# Recognition of a DUF3263 protein by a nanobody

A surface that mixes aromatic rings with charged groups asks two things of a partner: nonpolar side chains that fit the rings, and suitable company for the polar atoms beside them. That was the problem posed by a largely helical site on a DUF3263 domain-containing protein from Actinomycetes. Every structure and binding effect described here was computed, not measured.

Target sequence: MTTQLNEVAREMLEFETRAWPSPHRKERAIRARFSISPVRYYQRLWALIDGVRVEQFDPMVVHRLRRMRDCGSVSRVHASS

Starting nanobody: QVQLVESGGGLVQAGGSLRLSCAASGSDFFIPKMGWYRQAPGKQREVVATSLFGGSTHYADSVKGRFTISRDNDKNTVDLQMNNLKPEDTADYYCRASVIFGSGRLYDYWGQGTQVTVSS

Computed backbone of the complex, before any changes:
């Protein structure tokens, strides 16, 4: 049985297609649009991209985020900025 | 910031079992991916097992069927149950967490490591 994405999930994926001039601007928009903290927003977003169905609706965003998570060569990567 | 603390290493005879644990502490963060890596003397660090927030897991071929990774998203812990241990499993084991803060950027954190020695 195929389960469709709910409206909030679709809205989050659309939101991820937008360009933002700074992380601070995106954080404010997250709070305004979704009424949750940015950390909770990302928690929901990343949980969403673990589902196979979500690729059907926005494969570019899902593939990009999974690649970021799964940059999986053995390395000692630290935050650079 | 985030701290990773490993525990559970030690000396065990071949065929034995150990359970490693790693806890992430800090404030206002989320961890999409946690896992265990290992490095034997003279070798490069290699992935052992990883666990995604959503429940998907991956294992190195050399440990499949013997090791089980499990994750508690509420406690931000990841455990590695290691069964049927072999001398070639001898290594320093490191916890790794990919962490997101409010900015949405991914940062990698590593624990200090815990030694596992498997004697014949």
């Amino acid at each position: 049985m195929t389960t469709q994405l709910n409206e909030v999930a679709r809205e989050m994926l659309e939101f991820e297609t937008r360009a933002w001039p700074s992380p601070h601007r995106k954080e404010r928009a997250i709070r305004a649009r979704f009424s949750i903290s940015p950390v909770r927003y990302y928690q929901r977003l990343w949980a969403l991209i673990d589902g196979v169905r979500v690729e059907q609706f926005d494969p570019m965003v899902v593939h990009r985020l999974r690649r970021m998570r799964d940059c999986g060569s053995v390395s000692r990567v630290h935050a650079s900025s | 910031q985030v701290q990773l603390v490993e525990s559970g290493g030690g000396l065990v005879q071949a065929g034995g079992s150990l359970r490693l644990s790693c806890a992430a502490s800090g404030s206002d963060f989320f961890i999409p991916k946690m896992g265990w890596y290992r490095q034997a003397p003279g070798k490069q660090r290699e992935v052992v097992a990883t666990s995604l927030f959503g429940g998907s897991t991956h294992y190195a071929d050399s440990v499949k069927g013997r090791f089980t990774i499990s994750r508690d998203n509420d406690k931000n812990t990841v455990d590695l149950q290691m069964n049927n241990l072999k001398p070639e499993d001898t290594a320093d084991y490191y916890c790794r967490a990919s962490v997101i803060f409010g900015s949405g950027r991914l940062y990698d954190y590593w624990g200090q490591g815990t030694q596992v020695t498997v004697s014949s």

Numbering runs sequentially along each chain, without an antibody scheme. All substitutions were made in the nanobody, and each variant was built from and compared with the reference, the best design up to that point.

## The aromatic patch and its borders

The F30->L variant was predicted to bind less strongly than the reference. In CDR1, F30 had rested against the target's Y42, Q43 and W46, and with leucine the complex could not be modelled reliably. A short, branched side chain may have spanned that patch poorly.

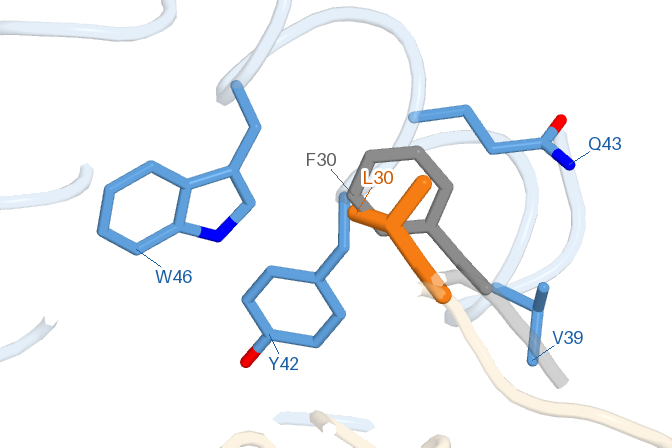
F30->L beside target V39, Y42, Q43 and W46, with the old side chain gray, the new one orange and target residues blue. Here and below, any dashes link polar atoms that lie close in one sampled model; only those that persist from model to model count as bonds in the text.

G102->L looked like a long step backward in predicted binding. This CDR3 glycine had only grazed target E27, P38, V39 and Y42, and the variant had no dependable placement. A bulky, nonpolar group perhaps suited this partly charged edge badly.

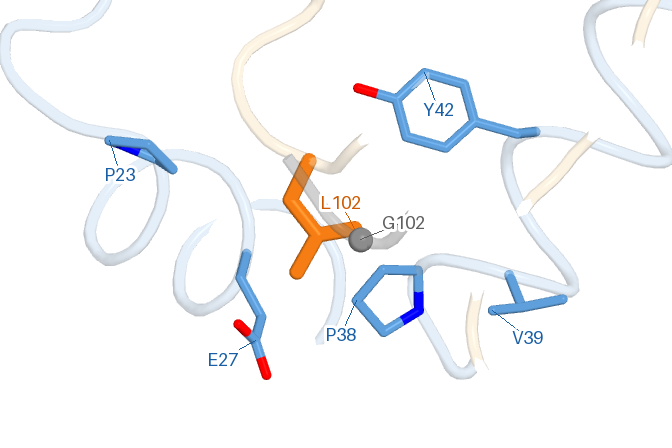
G102->L beside target P23, E27, P38, V39 and Y42.

Where P32->F and L106->P were made together, computed affinity fell steeply. P32 of CDR1 had lain against target W46 and R69, and L106 of CDR3 against W46 and M68. Both neighbors of the tryptophan thus changed shape at once, and the uncertain model could not apportion the loss.

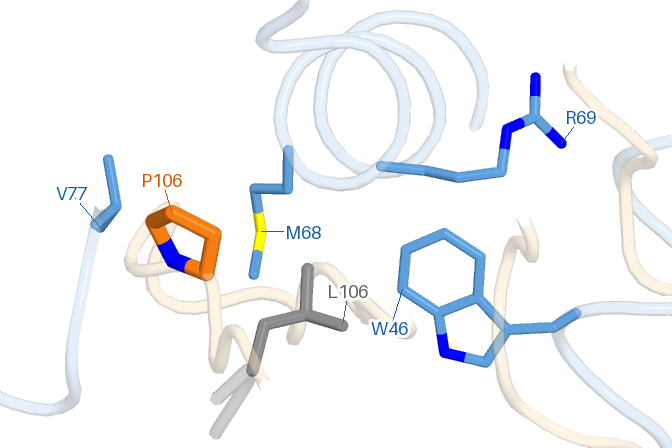
L106->P, laid onto the reference pose, with target W46, M68, R69 and V77.

## CDR3 and CDR2 along the helices

I100->Y with F101->W was expected to weaken binding. Within CDR3, I100 had packed against target Y42 and W46, while F101 brushed V39 and Y42. The larger rings may have crowded this surface, although no trustworthy arrangement emerged to show it.

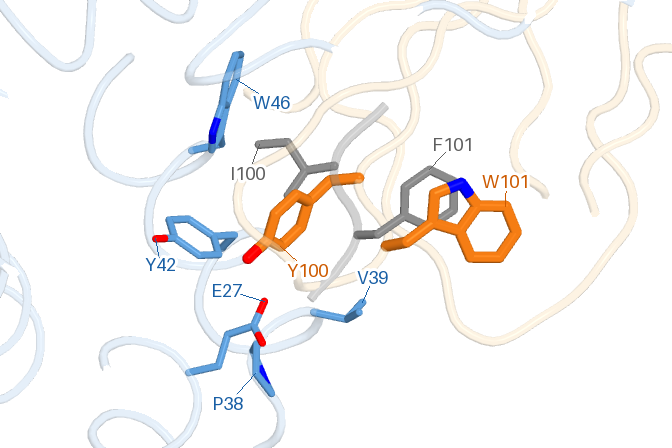
I100->Y and F101->W with target E27, P38, V39, Y42 and W46.

With L52->D and I100->Y, binding would probably have been severely compromised. L52 of CDR2 had leaned on target R69, and I100 on the two aromatic rings. Aspartate can pair with arginine, but it also gives up nonpolar surface, and no credible complex supported such a pairing here.

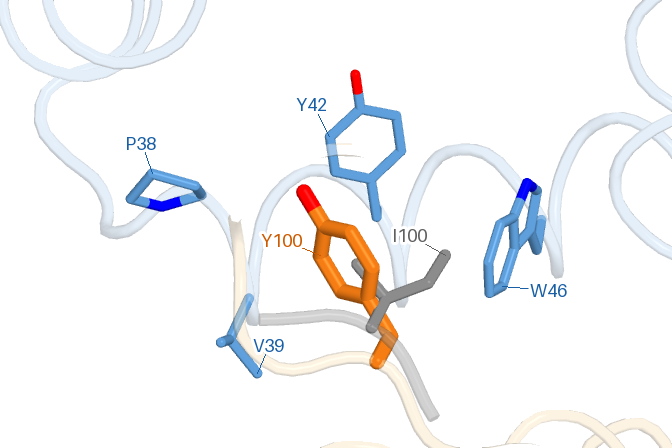
I100->Y with target P38, V39, Y42 and W46.

The L106->N variant was modelled as a weaker binder than the reference, with an uncertain orientation. Leucine had offered hydrocarbon to target W46 and M68. An amide of similar size is costly to strip of water, which plausibly made it a poor partner for them.

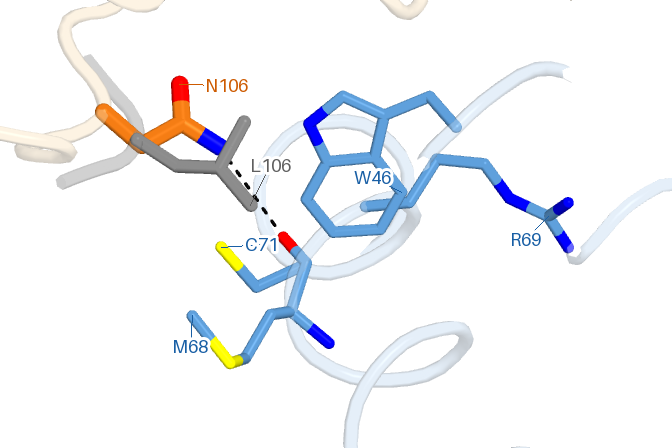
L106->N with target W46, M68, R69 and C71.

## The CDR1 and CDR3 loops

P32->W appeared, in the prediction, to be a major setback. Proline had set a compact ring against target W46 and R69 while restraining its own backbone. Tryptophan offered neither compactness nor restraint, a possible reason why no convincing fit was found.

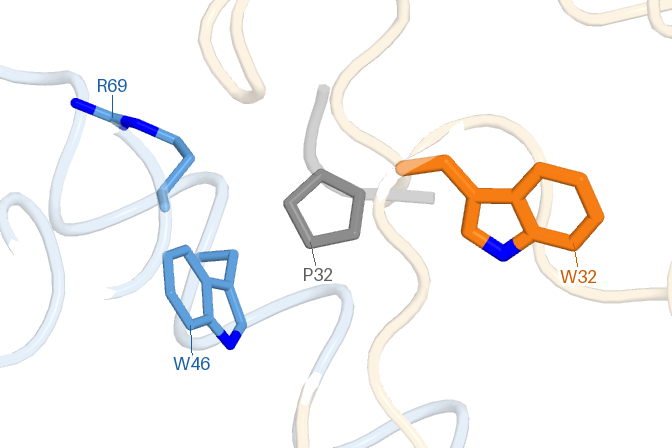
P32->W, laid onto the reference pose, with target W46 and R69.

When F29->L was combined with R105->Q, predicted affinity dropped sharply and the binding geometry was unresolved. F29 of CDR1 had scarcely met target V39, and R105 of CDR3 had no lasting partner on the target. Such sparse contacts did not explain the loss.

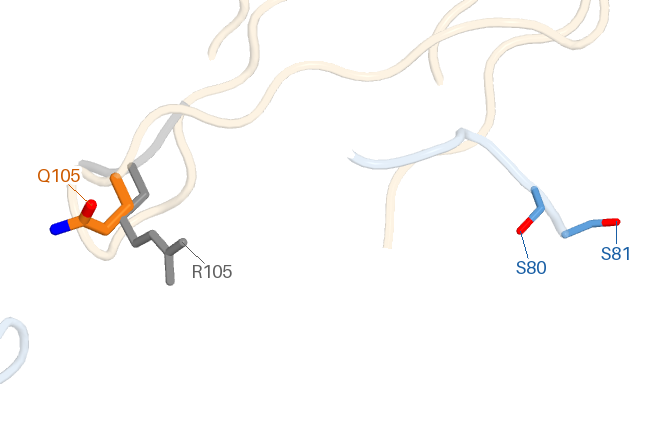
R105->Q with target S80 and S81.

F101->I was expected to weaken binding greatly. Phenylalanine had only skimmed target V39 and Y42, yet the isoleucine variant could not be placed with assurance. The ring may have supported the shape of CDR3, something its target contacts could not establish.

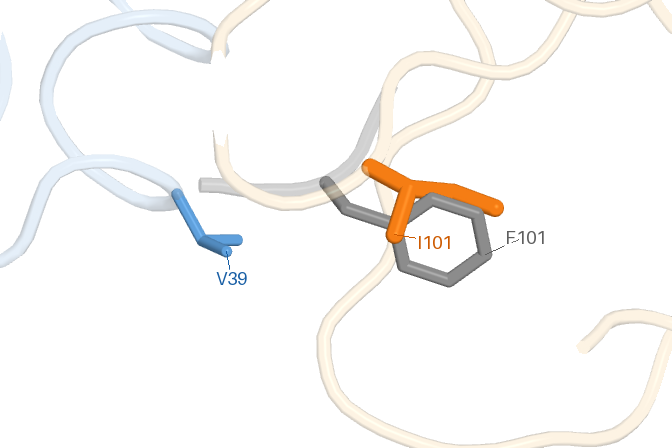
F101->I with target V39.

## The rim of the site

With Y107->D, binding would probably have been impaired. This CDR3 tyrosine had made no persistent target contact, and aspartate gained only a glancing one with target S73. The cause may therefore have lain within the nanobody, which lost a ring and acquired a charge.

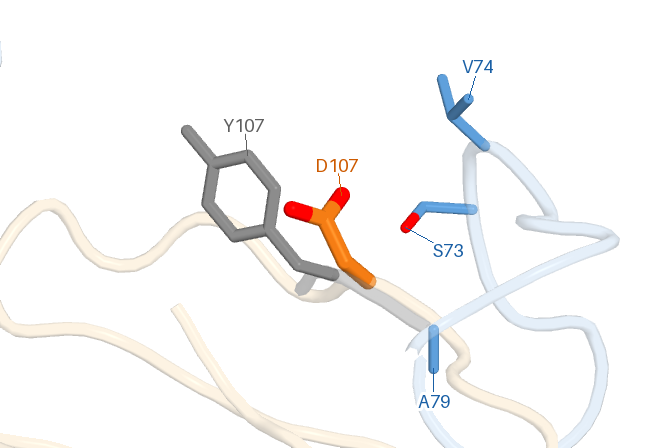
Y107->D with target S73, V74 and A79.

The G102->N variant was predicted to bind about as strongly as the reference, and was not retained. Unlike the glycine, asparagine packed against target P38 and hydrogen-bonded to the backbone of V39. This edge evidently accommodated a small polar side chain better than leucine, though the new contacts may merely have repaid the cost of shedding water.

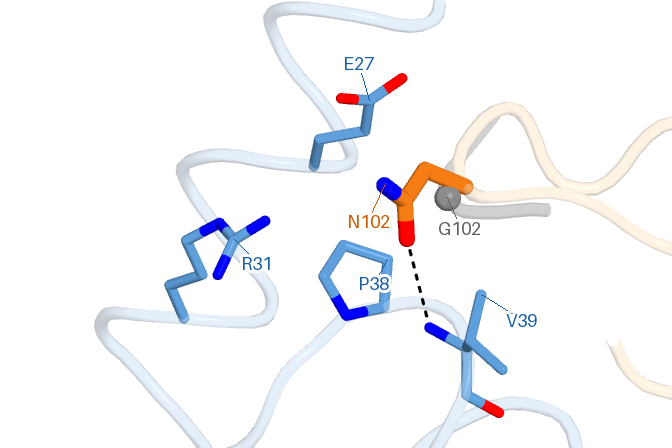
G102->N with target E27, R31, P38 and V39.

F30->Y with D108->R looked like a step backward in computed binding. One added a hydroxyl to the ring facing target Y42, Q43 and W46; the other reversed a CDR3 charge that had lightly touched target V77. No reliable complex resulted, and either could have been responsible.

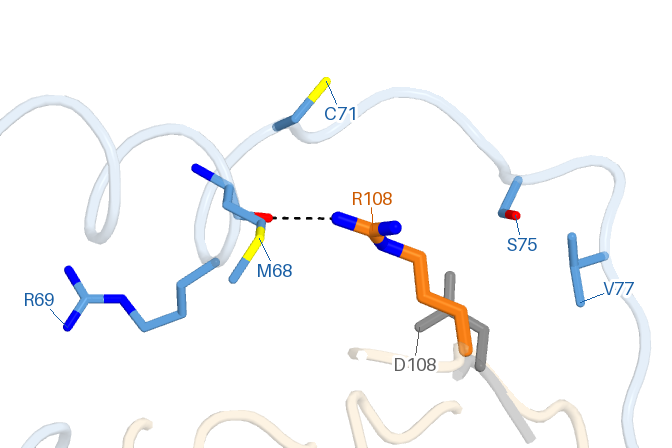
D108->R with target M68, R69, C71, S75 and V77.

Where D28->W and K33->E were made, modelled affinity plunged. In CDR1, D28 had contacted target V39 and K33 had lain against R69. Glutamate might seem a natural match for arginine, but alongside the added bulk at position 28 it yielded no well-defined pose.

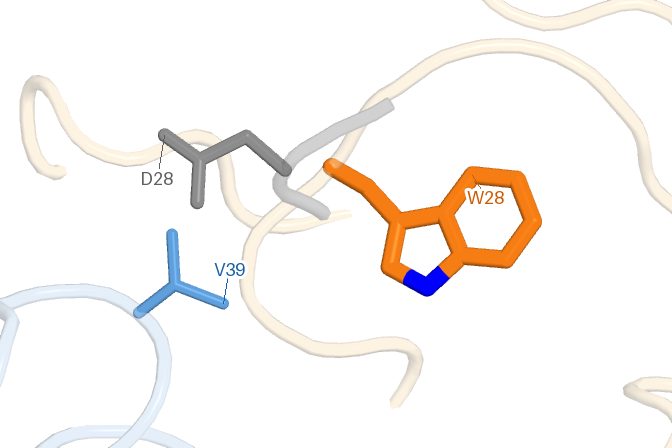
D28->W, laid onto the reference pose, with target V39.

## The Y42 and W46 surface

I100->F with R105->G was expected to weaken binding severely, and left the nanobody's position in doubt. I100 had contacted target Y42 and W46, whereas R105 had no steady partner. Crowding by the ring or loosening of CDR3 by glycine could each account for this.

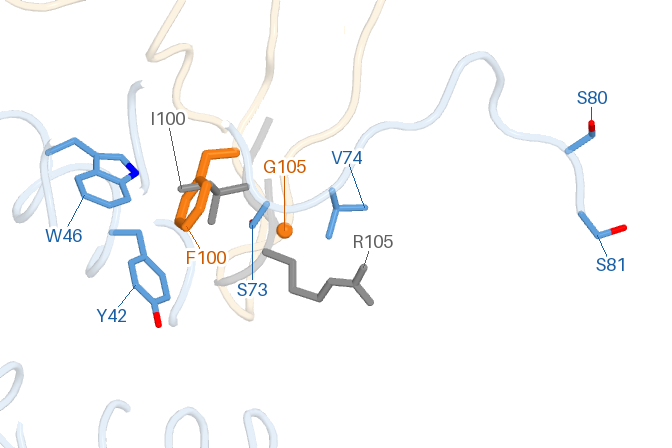
I100->F and R105->G with target Y42, W46, S73, V74, S80 and S81.

With F30->M, binding would probably have been greatly improved, and this variant became the reference. Methionine kept the same target partners, Y42, Q43 and W46. Long, unbranched and flexible, with a polarizable sulfur that associates well with aromatic rings, it may have conformed to the patch better than phenylalanine or leucine.

Contacts also shifted in CDR3. The nanobody's S98 gained a hydrogen bond to the backbone of target R69, and the backbone of its S103 gained one to target E27, while I100 and L106 lost contact with target W46. Part of the predicted benefit may have come from this resettling.

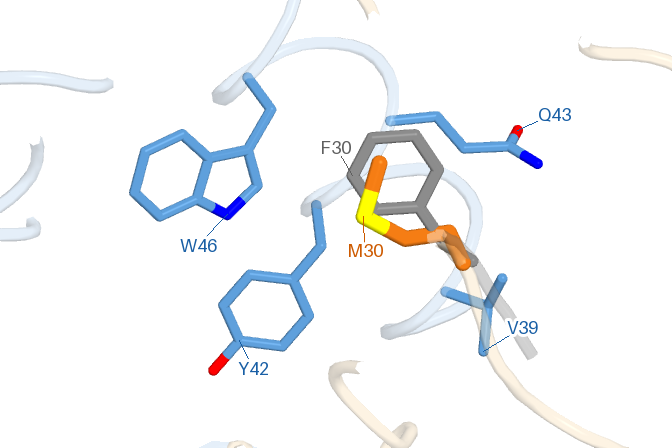
F30->M with target V39, Y42, Q43 and W46.

## The flanks of the patch

The P32->F variant, built on the M30 reference, was predicted to bind far less strongly. Proline's fit against target W46 and R69 gave way to an unreliable model. As with tryptophan, the likely difficulty was excess bulk or lost backbone restraint.

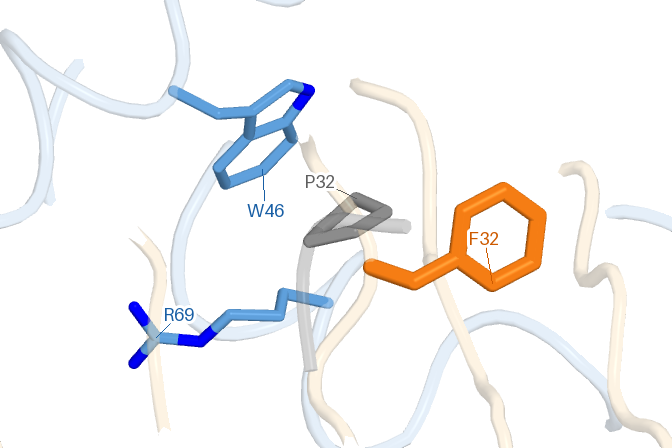
P32->F, laid onto the reference pose, with target W46 and R69.

F29->R looked like a large step backward in the calculations, with no settled binding mode. Since F29 had made only marginal contact with target V39, its ring may have mattered chiefly in organizing CDR1, a role that a charged chain would fill poorly.

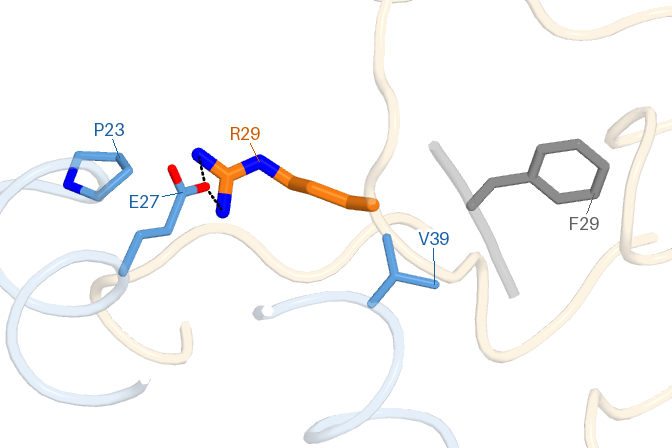
F29->R with target P23, E27 and V39.

Where G54->Q and D108->L were made together, predicted affinity climbed, and both were kept. In CDR2, glutamine preserved glycine's backbone hydrogen bond to target D50 and added packing against A47 and D50. In CDR3, aspartate had by then only grazed target S73, whereas leucine settled against C71 and G72. The nanobody's S98 also came to rest against target R69. Both substitutions plausibly extended the buried surface, but neither was tested alone.

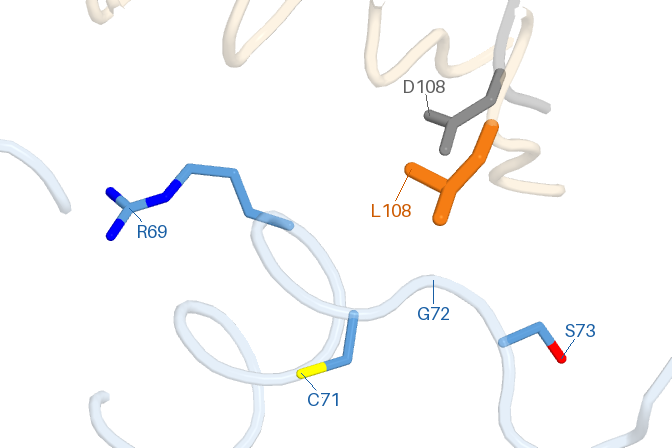
D108->L with target R69, C71, G72 and S73.

## What the target asks of a binder

The best design carried F30->M, G54->Q and D108->L. It was predicted to bind far better than the starting nanobody, with moderate confidence in the modelled interface.

Final nanobody: QVQLVESGGGLVQAGGSLRLSCAASGSDFMIPKMGWYRQAPGKQREVVATSLFQGSTHYADSVKGRFTISRDNDKNTVDLQMNNLKPEDTADYYCRASVIFGSGRLYLYWGQGTQVTVSS

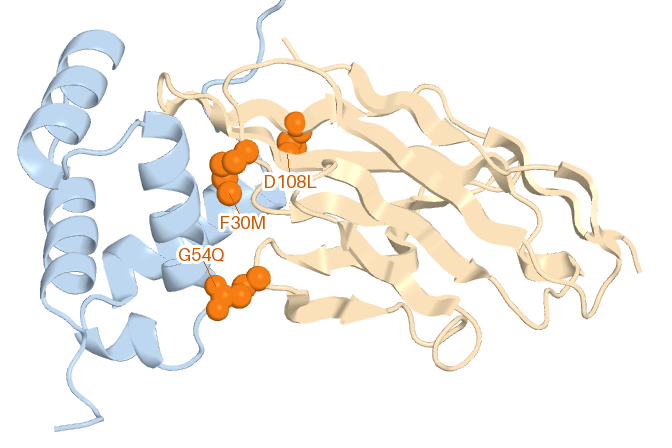
The final complex, with the target pale blue, the nanobody pale orange and side chains that differ from the start as orange spheres.

At the center, the predictions favored flexible, nonpolar M30 against target Y42, Q43 and W46, and compact P32 against W46 and R69. Aliphatic I100 and L106 covered target Y42 and M68, and the nanobody's K33, L52 and S98 surrounded target R69.

Polar contacts framed this core. The backbones of the nanobody's F53 and Q54 hydrogen-bonded to target D50, and that of S103 to target E27, while its K33 formed a salt bridge with target D70. At the rim, the predictions favored neutral Q54 and nonpolar L108 as a pair.

They disfavored leucine at nanobody positions 30 and 102, large aromatics at 32 and asparagine at 106, as well as replacement of F29, F101 or Y107, despite how little those rings touched the target. Aromatics at 100 and acids at 33 or 52 also fared poorly, though only in combinations that left their own effects uncertain.